The target is SixA, a phosphohistidine phosphatase from an Ignavibacteria bacterium. Its binding site combines an acidic loop region with neighbouring helices bearing both nonpolar and charged side chains.

Target sequence: MKNLLLIRHAKSSWDEPGLEDRERPLSDRGIKDVAQMANVLKSYNINFDKILCSGAMRARMTIEIMNETLKLDPQKIEFMDELYNASRRDILNLLKQLDDELMTVAIVGHNPGLTDLANFLLYDFEYELPTCGMVFIELDVNKWSELKSGTGILKFYEYPKKHKP

Starting 72-residue minibinder: MSSYEKLLEALIELIRESKSPREYYMKLNELRKARRKRGMSKEEVELLRELYKAAFEIFSERRREEGSSSSS

Folding the sequences together gives this model.
Amino acid sequence: MKNLLLIRHAKSSWDEPGLEDRERPLSDRGIKDVAQMANVLKSYNINFDKILCSGAMRARMTIEIMNETLKLDPQKIEFMDELYNASRRDILNLLKQLDDELMTVAIVGHNPGLTDLANFLLYDFEYELPTCGMVFIELDVNKWSELKSGTGILKFYEYPKKHKP
Amino acid sequence: MSSYEKLLEALIELIRESKSPREYYMKLNELRKARRKRGMSKEEVELLRELYKAAFEIFSERRREEGSSSSS
């Protein structure tokens, strides 16, 4: 049994002269959404073994702000350029190579790859994952290499508008 | 004092004042938006870029120092 959390980075700031796409920071709204969603995530009491995060600034900021609340050991957080705008196939191949001692893993990344991966793993999941959206999937496998279409059970699906103050 | 030096002084104070990554990033965003209205040199853009990247190191170092008295 494996567990997977998919987190789409929060709303980014757009149109910054002199910054490449990879370097765009979160907007102020994005920062506030992360803080809110971190509290929502904390309420589920998940024990994460590893967090794999895109190297993009908007993804980095997302997990760094969430960790103010989650208080995970920084060594559990790995930044990976391979996750920057990664496709479903790229993300799935990376997951299949994970150490099988890892039971609960989070991915912080981008659409469409994250949405496509959720739709691939879950039966009847047809939602587009919004910014700062979170999908927690229970996977009926003993090894990460056994991941295939439809092996997941949706445990929760959370997003900022669901929790709007 | 040059525009760059004024920006650098503002960033040093921002680092000193911020207590968390969230506060740091909110203040960086505010400062960036204020400076954008006037235009920024390539050197000023690069300085801001580096400060967005620096948060992990800054706040990790502060956590290692929690066991000792710190002020300033």

The binder meets this site with its second and third helices. All structures and outcomes here are computed, not measured, and real binding may differ. Each round changes the parent, the best binder so far.

Problem: Is the Val45Met/Tyr52Met variant predicted to bind the target more strongly?

Solution: No, it appears to bind more weakly. On helix 3, position 45 trades target Gly18 for Leu19. Tyr52 lies against target Pro25, Met57 and Met61, whereas methionine reaches only Met57. Losing the broad ring may be the cost, though neither change is tested alone.

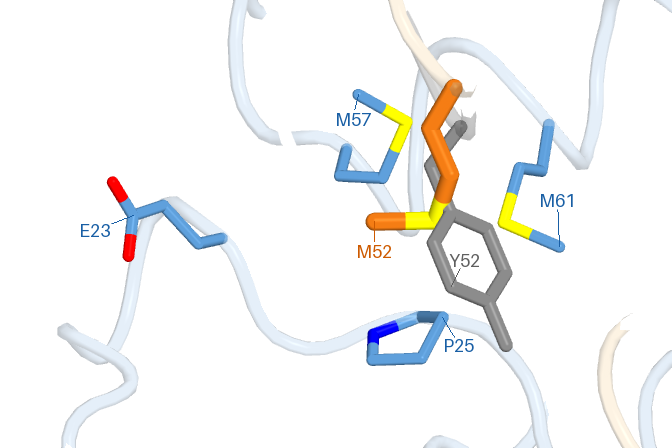
Tyr52Met near target Pro25, Met57 and Met61; close-ups show old side chains gray, new ones orange and target residues blue. Only one of the repeated predictions is pictured each time, with dashes for its possible hydrogen bonds; the text counts only contacts that most of the models share.

Problem: Will the target be bound less tightly, in prediction, after Pro21Leu/Arg32His/Lys33Arg?

Solution: No, it is predicted to be bound more tightly. On helix 2, Leu21 adds contact with target Glu64 and a backbone hydrogen bond to Glu68. His32 gives up arginine's salt bridge to target Glu16 but nestles against Pro17 and Leu19, hydrogen-bonding to the Pro17 backbone. Arg33 bridges both target Glu16 and Asp28, where lysine reaches only Asp28. All three changes carry forward.

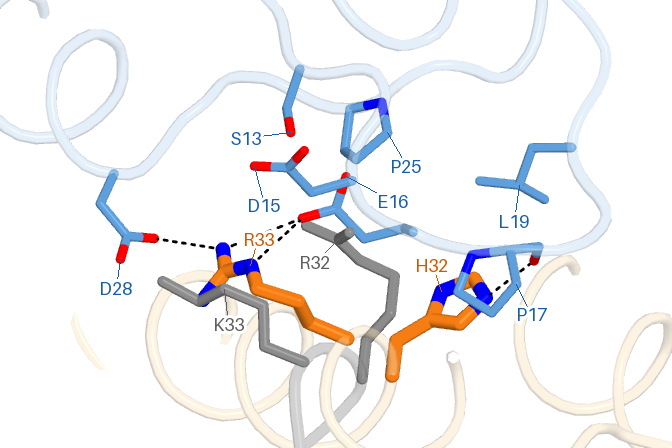
Arg32His/Lys33Arg near target Glu16, Pro17, Leu19 and Asp28.

Problem: Assess whether Arg49Lys/Ser60Glu is likely to gain or lose affinity.

Solution: It is likely to gain affinity. On helix 3, Lys49 keeps the salt bridge to target Glu23 and adds contact with Leu19. Glu60 rests against target Pro74, which serine only grazes. Either added contact could help, and this variant becomes the parent.

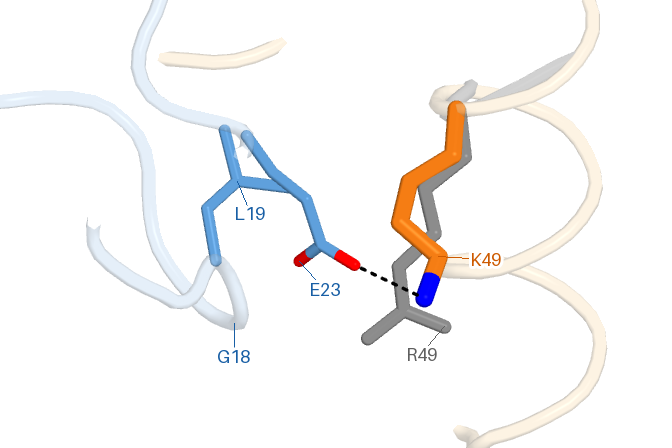
Arg49Lys near target Leu19 and Glu23.

Problem: Compare Ser20Thr/Lys49Leu with the parent: which is predicted to bind more tightly?

Solution: The parent has the stronger predicted binding. Loop position 20 only brushes target Glu68 either way. Leu49 still touches target Glu23 but loses Leu19 and cannot form the salt bridge, suggesting that positive charge matters here.

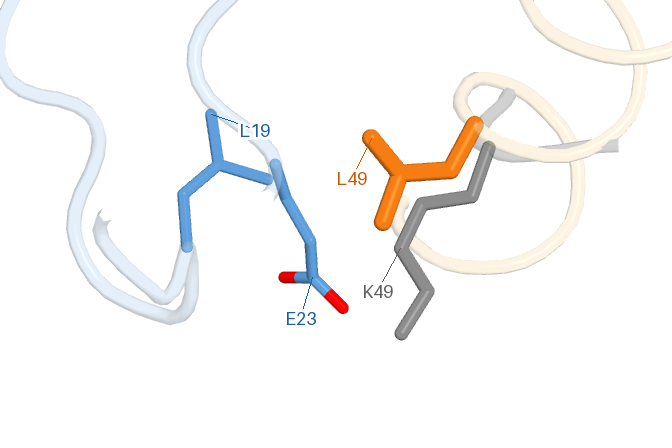
Lys49Leu near target Leu19 and Glu23.

Problem: Is Leu21Ile/Phe56His predicted to bind more strongly?

Solution: No, predicted binding is comparable. Ile21 keeps leucine's contacts and adds target Ile65, while His56, on helix 3, retains target Glu64 but loses Pro74. The effects may be small or may cancel. The parent stays.

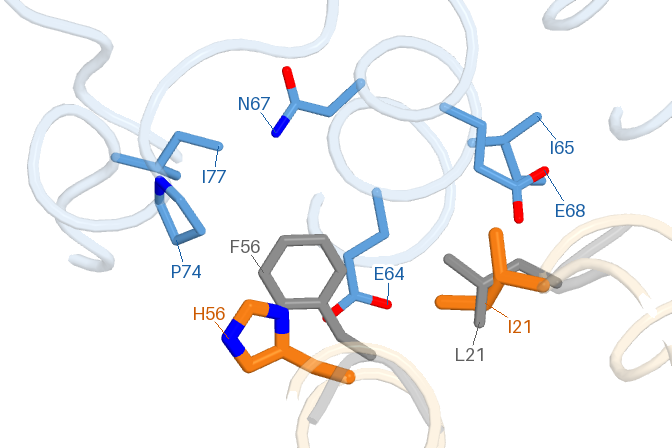
Leu21Ile/Phe56His near target Glu64, Ile65, Glu68 and Pro74.

Problem: Will modelled binding be less tight after Arg36Lys/Lys49Tyr/Phe56Asn?

Solution: Yes, it is modelled as less tight. Position 36, on helix 2, exchanges its salt bridge with target Asp15 for a hydrogen bond to that residue's backbone, and Asn56 loses target Pro74. Tyr49 adds target Met57 but forfeits the Glu23 salt bridge, again a plausible cost.

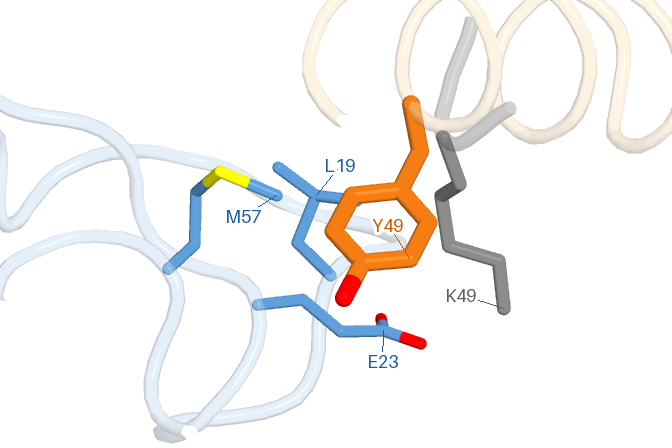
Lys49Tyr near target Leu19, Glu23 and Met57.

Problem: Assess whether Lys49Asn/Glu60Pro is likely to gain or lose affinity.

Solution: It is likely to lose affinity. Asn49 offers target Glu23 a neutral hydrogen bond in place of a salt bridge. Pro60 lets go of target Pro74, and proline can distort a helix. The binder also shifts position, so the blame is hard to divide.

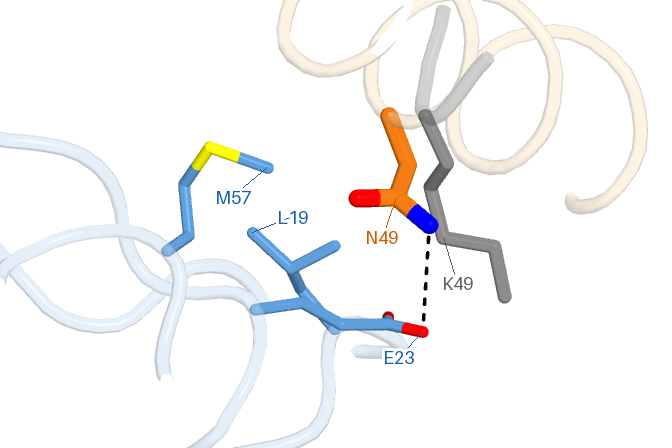
Lys49Asn near target Leu19, Glu23 and Met57.

Problem: Compare Tyr25Gln/Asn29Phe with the parent: which is expected to bind more tightly?

Solution: The parent is expected to, by a wide margin. On its helix 2, Tyr25 covers target Met61 and Ile65 and hydrogen-bonds to Glu64, while Asn29 touches target Pro25 and bonds to the Leu26 backbone. The variant cannot be placed reliably, so its contacts are unknown. Removing one ring or crowding in another could be responsible.

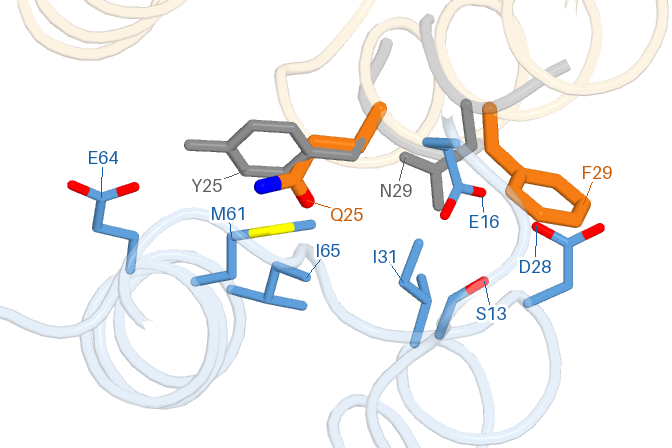
Tyr25Gln/Asn29Phe laid onto the parent's pose, near target Asp28, Met61, Glu64 and Ile65.

Problem: Is Arg36Ala/Leu51Met predicted to bind more strongly?

Solution: Yes, it appears to bind more strongly. Ala36 gives up the salt bridge to target Asp15 and sits against Pro17. Position 51, on helix 3, has no lasting target contact either way. A small side chain may suit this loop, though an indirect effect of Met51 is possible. Both changes join the parent.

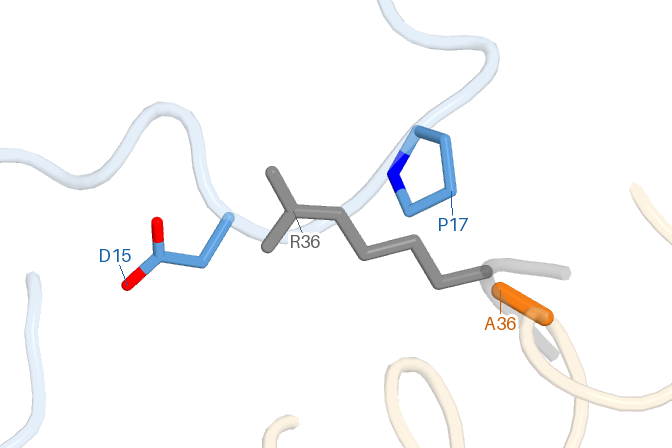
Arg36Ala near target Asp15 and Pro17.

Problem: Will predicted binding be less tight after Val45Ile/Ala55Gly/Ser68Glu?

Solution: No, it is predicted to be about equally tight. Ile45 touches target Gly18 just as valine does, and binder positions 55 and 68 make no stable target contact before or after. The parent stays.

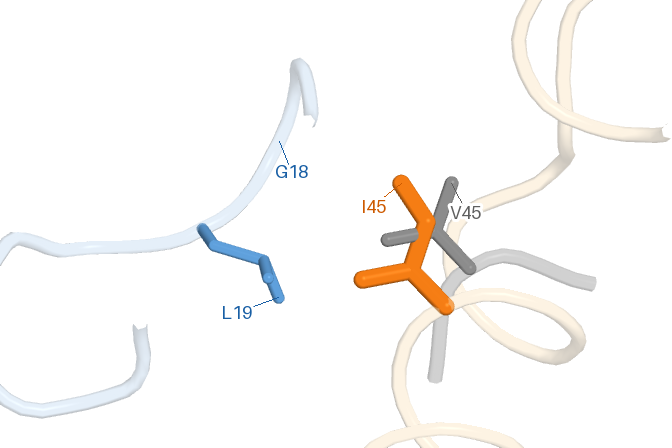
Val45Ile near target Gly18 and Leu19.

Problem: Assess whether Phe59Ala/Ser72Gln is likely to gain or lose affinity.

Solution: It is likely to lose affinity. Neither position holds a target contact before or after, so the contacts do not explain this. Phe59, on helix 3, may support the binder's own fold.

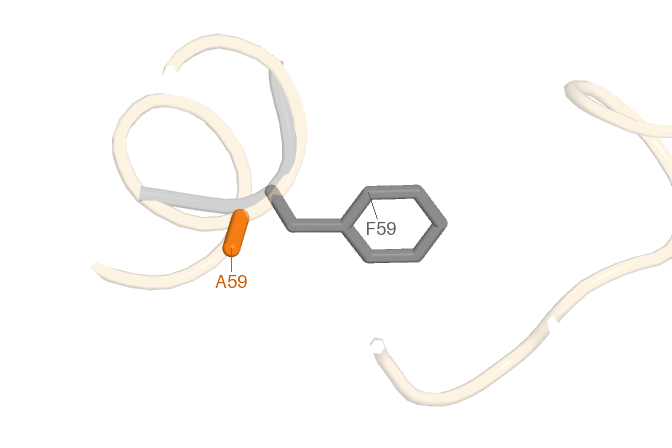
Phe59Ala, with no target residue close enough to draw.

Problem: Compare Arg22Met/His32Ile/Phe56His with the parent: which is modelled to bind more tightly?

Solution: The parent binds more tightly in the model. Met22, on helix 2, keeps target Ile31 and Ala35, adding Lys32 and a backbone hydrogen bond to Glu68. However, Ile32 loses target Leu19 and the Pro17 bond. Phe56 in this parent touches target Met57, Arg60, Met61 and Glu64, and histidine keeps only Glu64. No single change can be blamed.

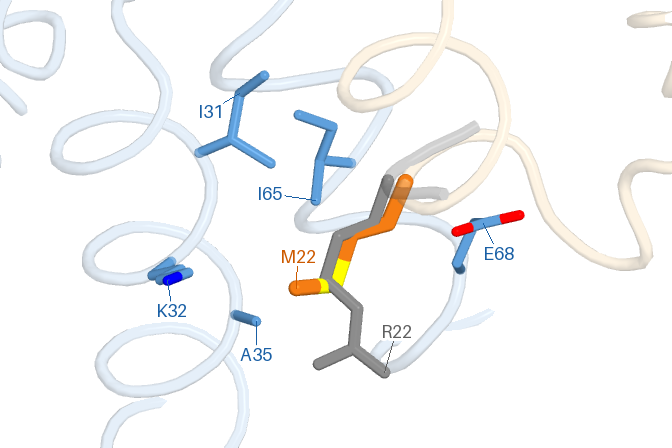
Arg22Met near target Ile31, Lys32, Ala35 and Glu68.

Problem: Is Leu21Phe/Tyr25Phe/Glu60His predicted to bind more strongly?

Solution: No, it appears to bind more weakly. Phe21 keeps leucine's contacts, Phe25 adds target Ile65 to Met61, and His60 retains target Pro74 while gaining a hydrogen bond to Glu64. Binder His32 slips off target Leu19, but the contacts offer no clear explanation.

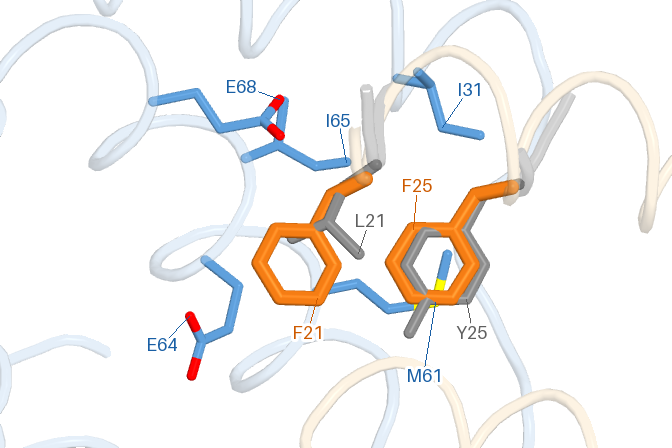
Leu21Phe/Tyr25Phe near target Met61, Glu64, Ile65 and Glu68.

Problem: Will computed binding be less tight after Leu21Lys/Tyr52Phe/Glu60Met?

Solution: Yes, it is computed to be far less tight. Yet Lys21 and Met60 keep their predecessors' contacts, and Phe52 adds target Met61 to Pro25 and Met57. These contacts do not account for the drop; the missing tyrosine hydroxyl or the altered charges might.

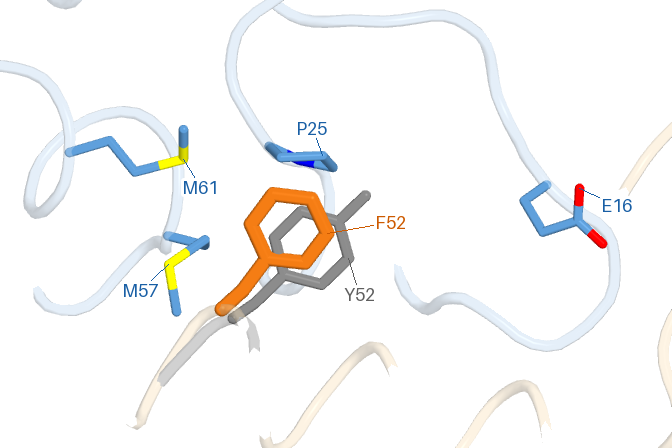
Tyr52Phe near target Pro25, Met57 and Met61.

Problem: Assess whether Asn29Leu/Lys53Arg is likely to gain or lose affinity.

Solution: Likely neither; affinity probably holds. Leu29 replaces hydrogen bonds to target Asp28 and the Leu26 backbone with packing against Glu16 and Pro25, so those bonds seem replaceable. Arg53, on helix 3, leaves target Met57 and approaches the like-charged Arg60. The parent stays.

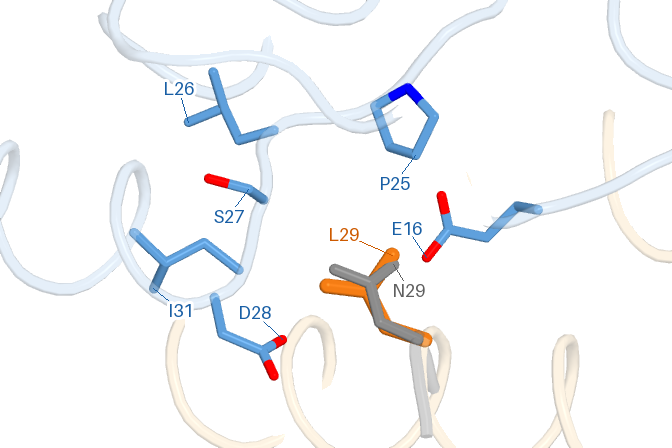
Asn29Leu near target Glu16, Pro25, Leu26 and Asp28.

Problem: Compare Val45Ile/Phe56Pro with the parent: which is predicted to bind more tightly?

Solution: Neither; they look equivalent in prediction, and the parent stays. Ile45 again touches target Gly18. Pro56 loses target Met57, Arg60 and Met61, keeping only Glu64, so the phenylalanine may contribute less than its reach suggests.

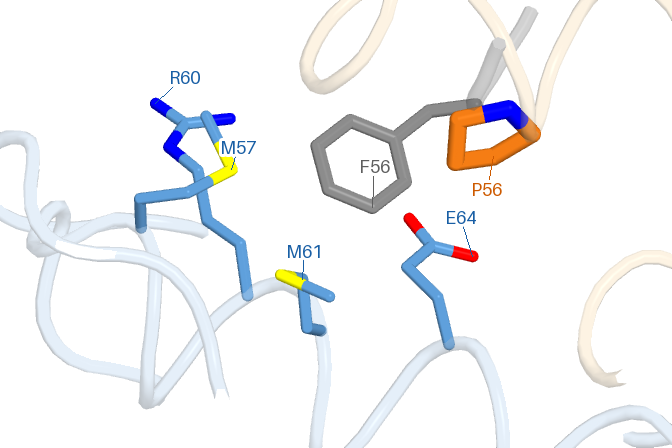
Phe56Pro near target Met57, Arg60, Met61 and Glu64.

Problem: Is Leu21Ile/His32Leu/Val45Ser predicted to bind more strongly?

Solution: No, predicted binding is comparable, and the parent stays. Ile21 adds target Ile65, Leu32 keeps only target Glu16, and Ser45 leaves target Gly18. Histidine's extra loop contacts seem dispensable, at least in this combination.

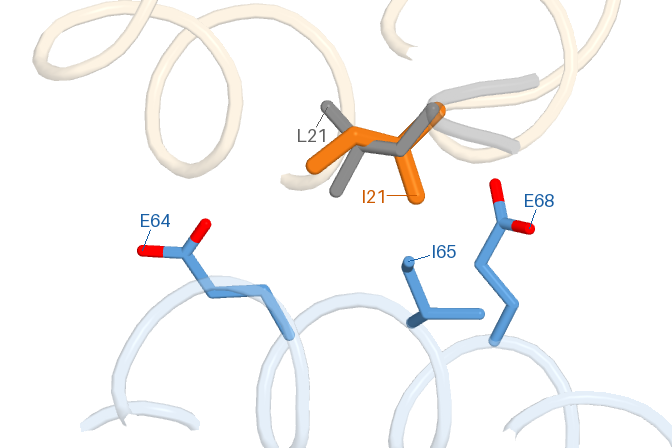
Leu21Ile near target Glu64, Ile65 and Glu68.

The best design overall carries Pro21Leu/Arg32His/Lys33Arg/Arg36Ala/Arg49Lys/Leu51Met/Ser60Glu. It is predicted to bind far better than the start, with a confidently modelled interface.

Final sequence: MSSYEKLLEALIELIRESKSLREYYMKLNELHRARAKRGMSKEEVELLKEMYKAAFEIFEERRREEGSSSSS

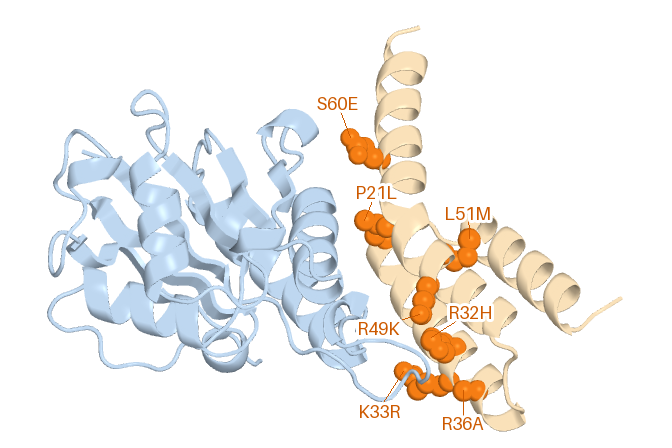
The final complex, with target pale blue, binder pale orange and side chains that differ from the start as orange spheres.

Because changes always come in groups, the lessons are inferences. Against the target's acidic residues, the predictions favor lysine at binder position 49 for Glu23 and arginine at 33 for Glu16 and Asp28, with a small alanine at 36 beside Pro17. They favor tyrosines at binder positions 25 and 52 over target Met61, Met57 and Pro25, leucine or isoleucine at 21 by Glu64 and Glu68, and glutamate at 60 by Pro74.

Binder positions 29, 32, 45 and 56 tolerate some substitutions without predicted gain. The predictions argue against neutralizing position 49, replacing either tyrosine or Glu60, and shrinking Phe59, although each was tried only alongside other changes. Above all, they advise avoiding Tyr25Gln/Asn29Phe and Leu21Lys/Tyr52Phe/Glu60Met.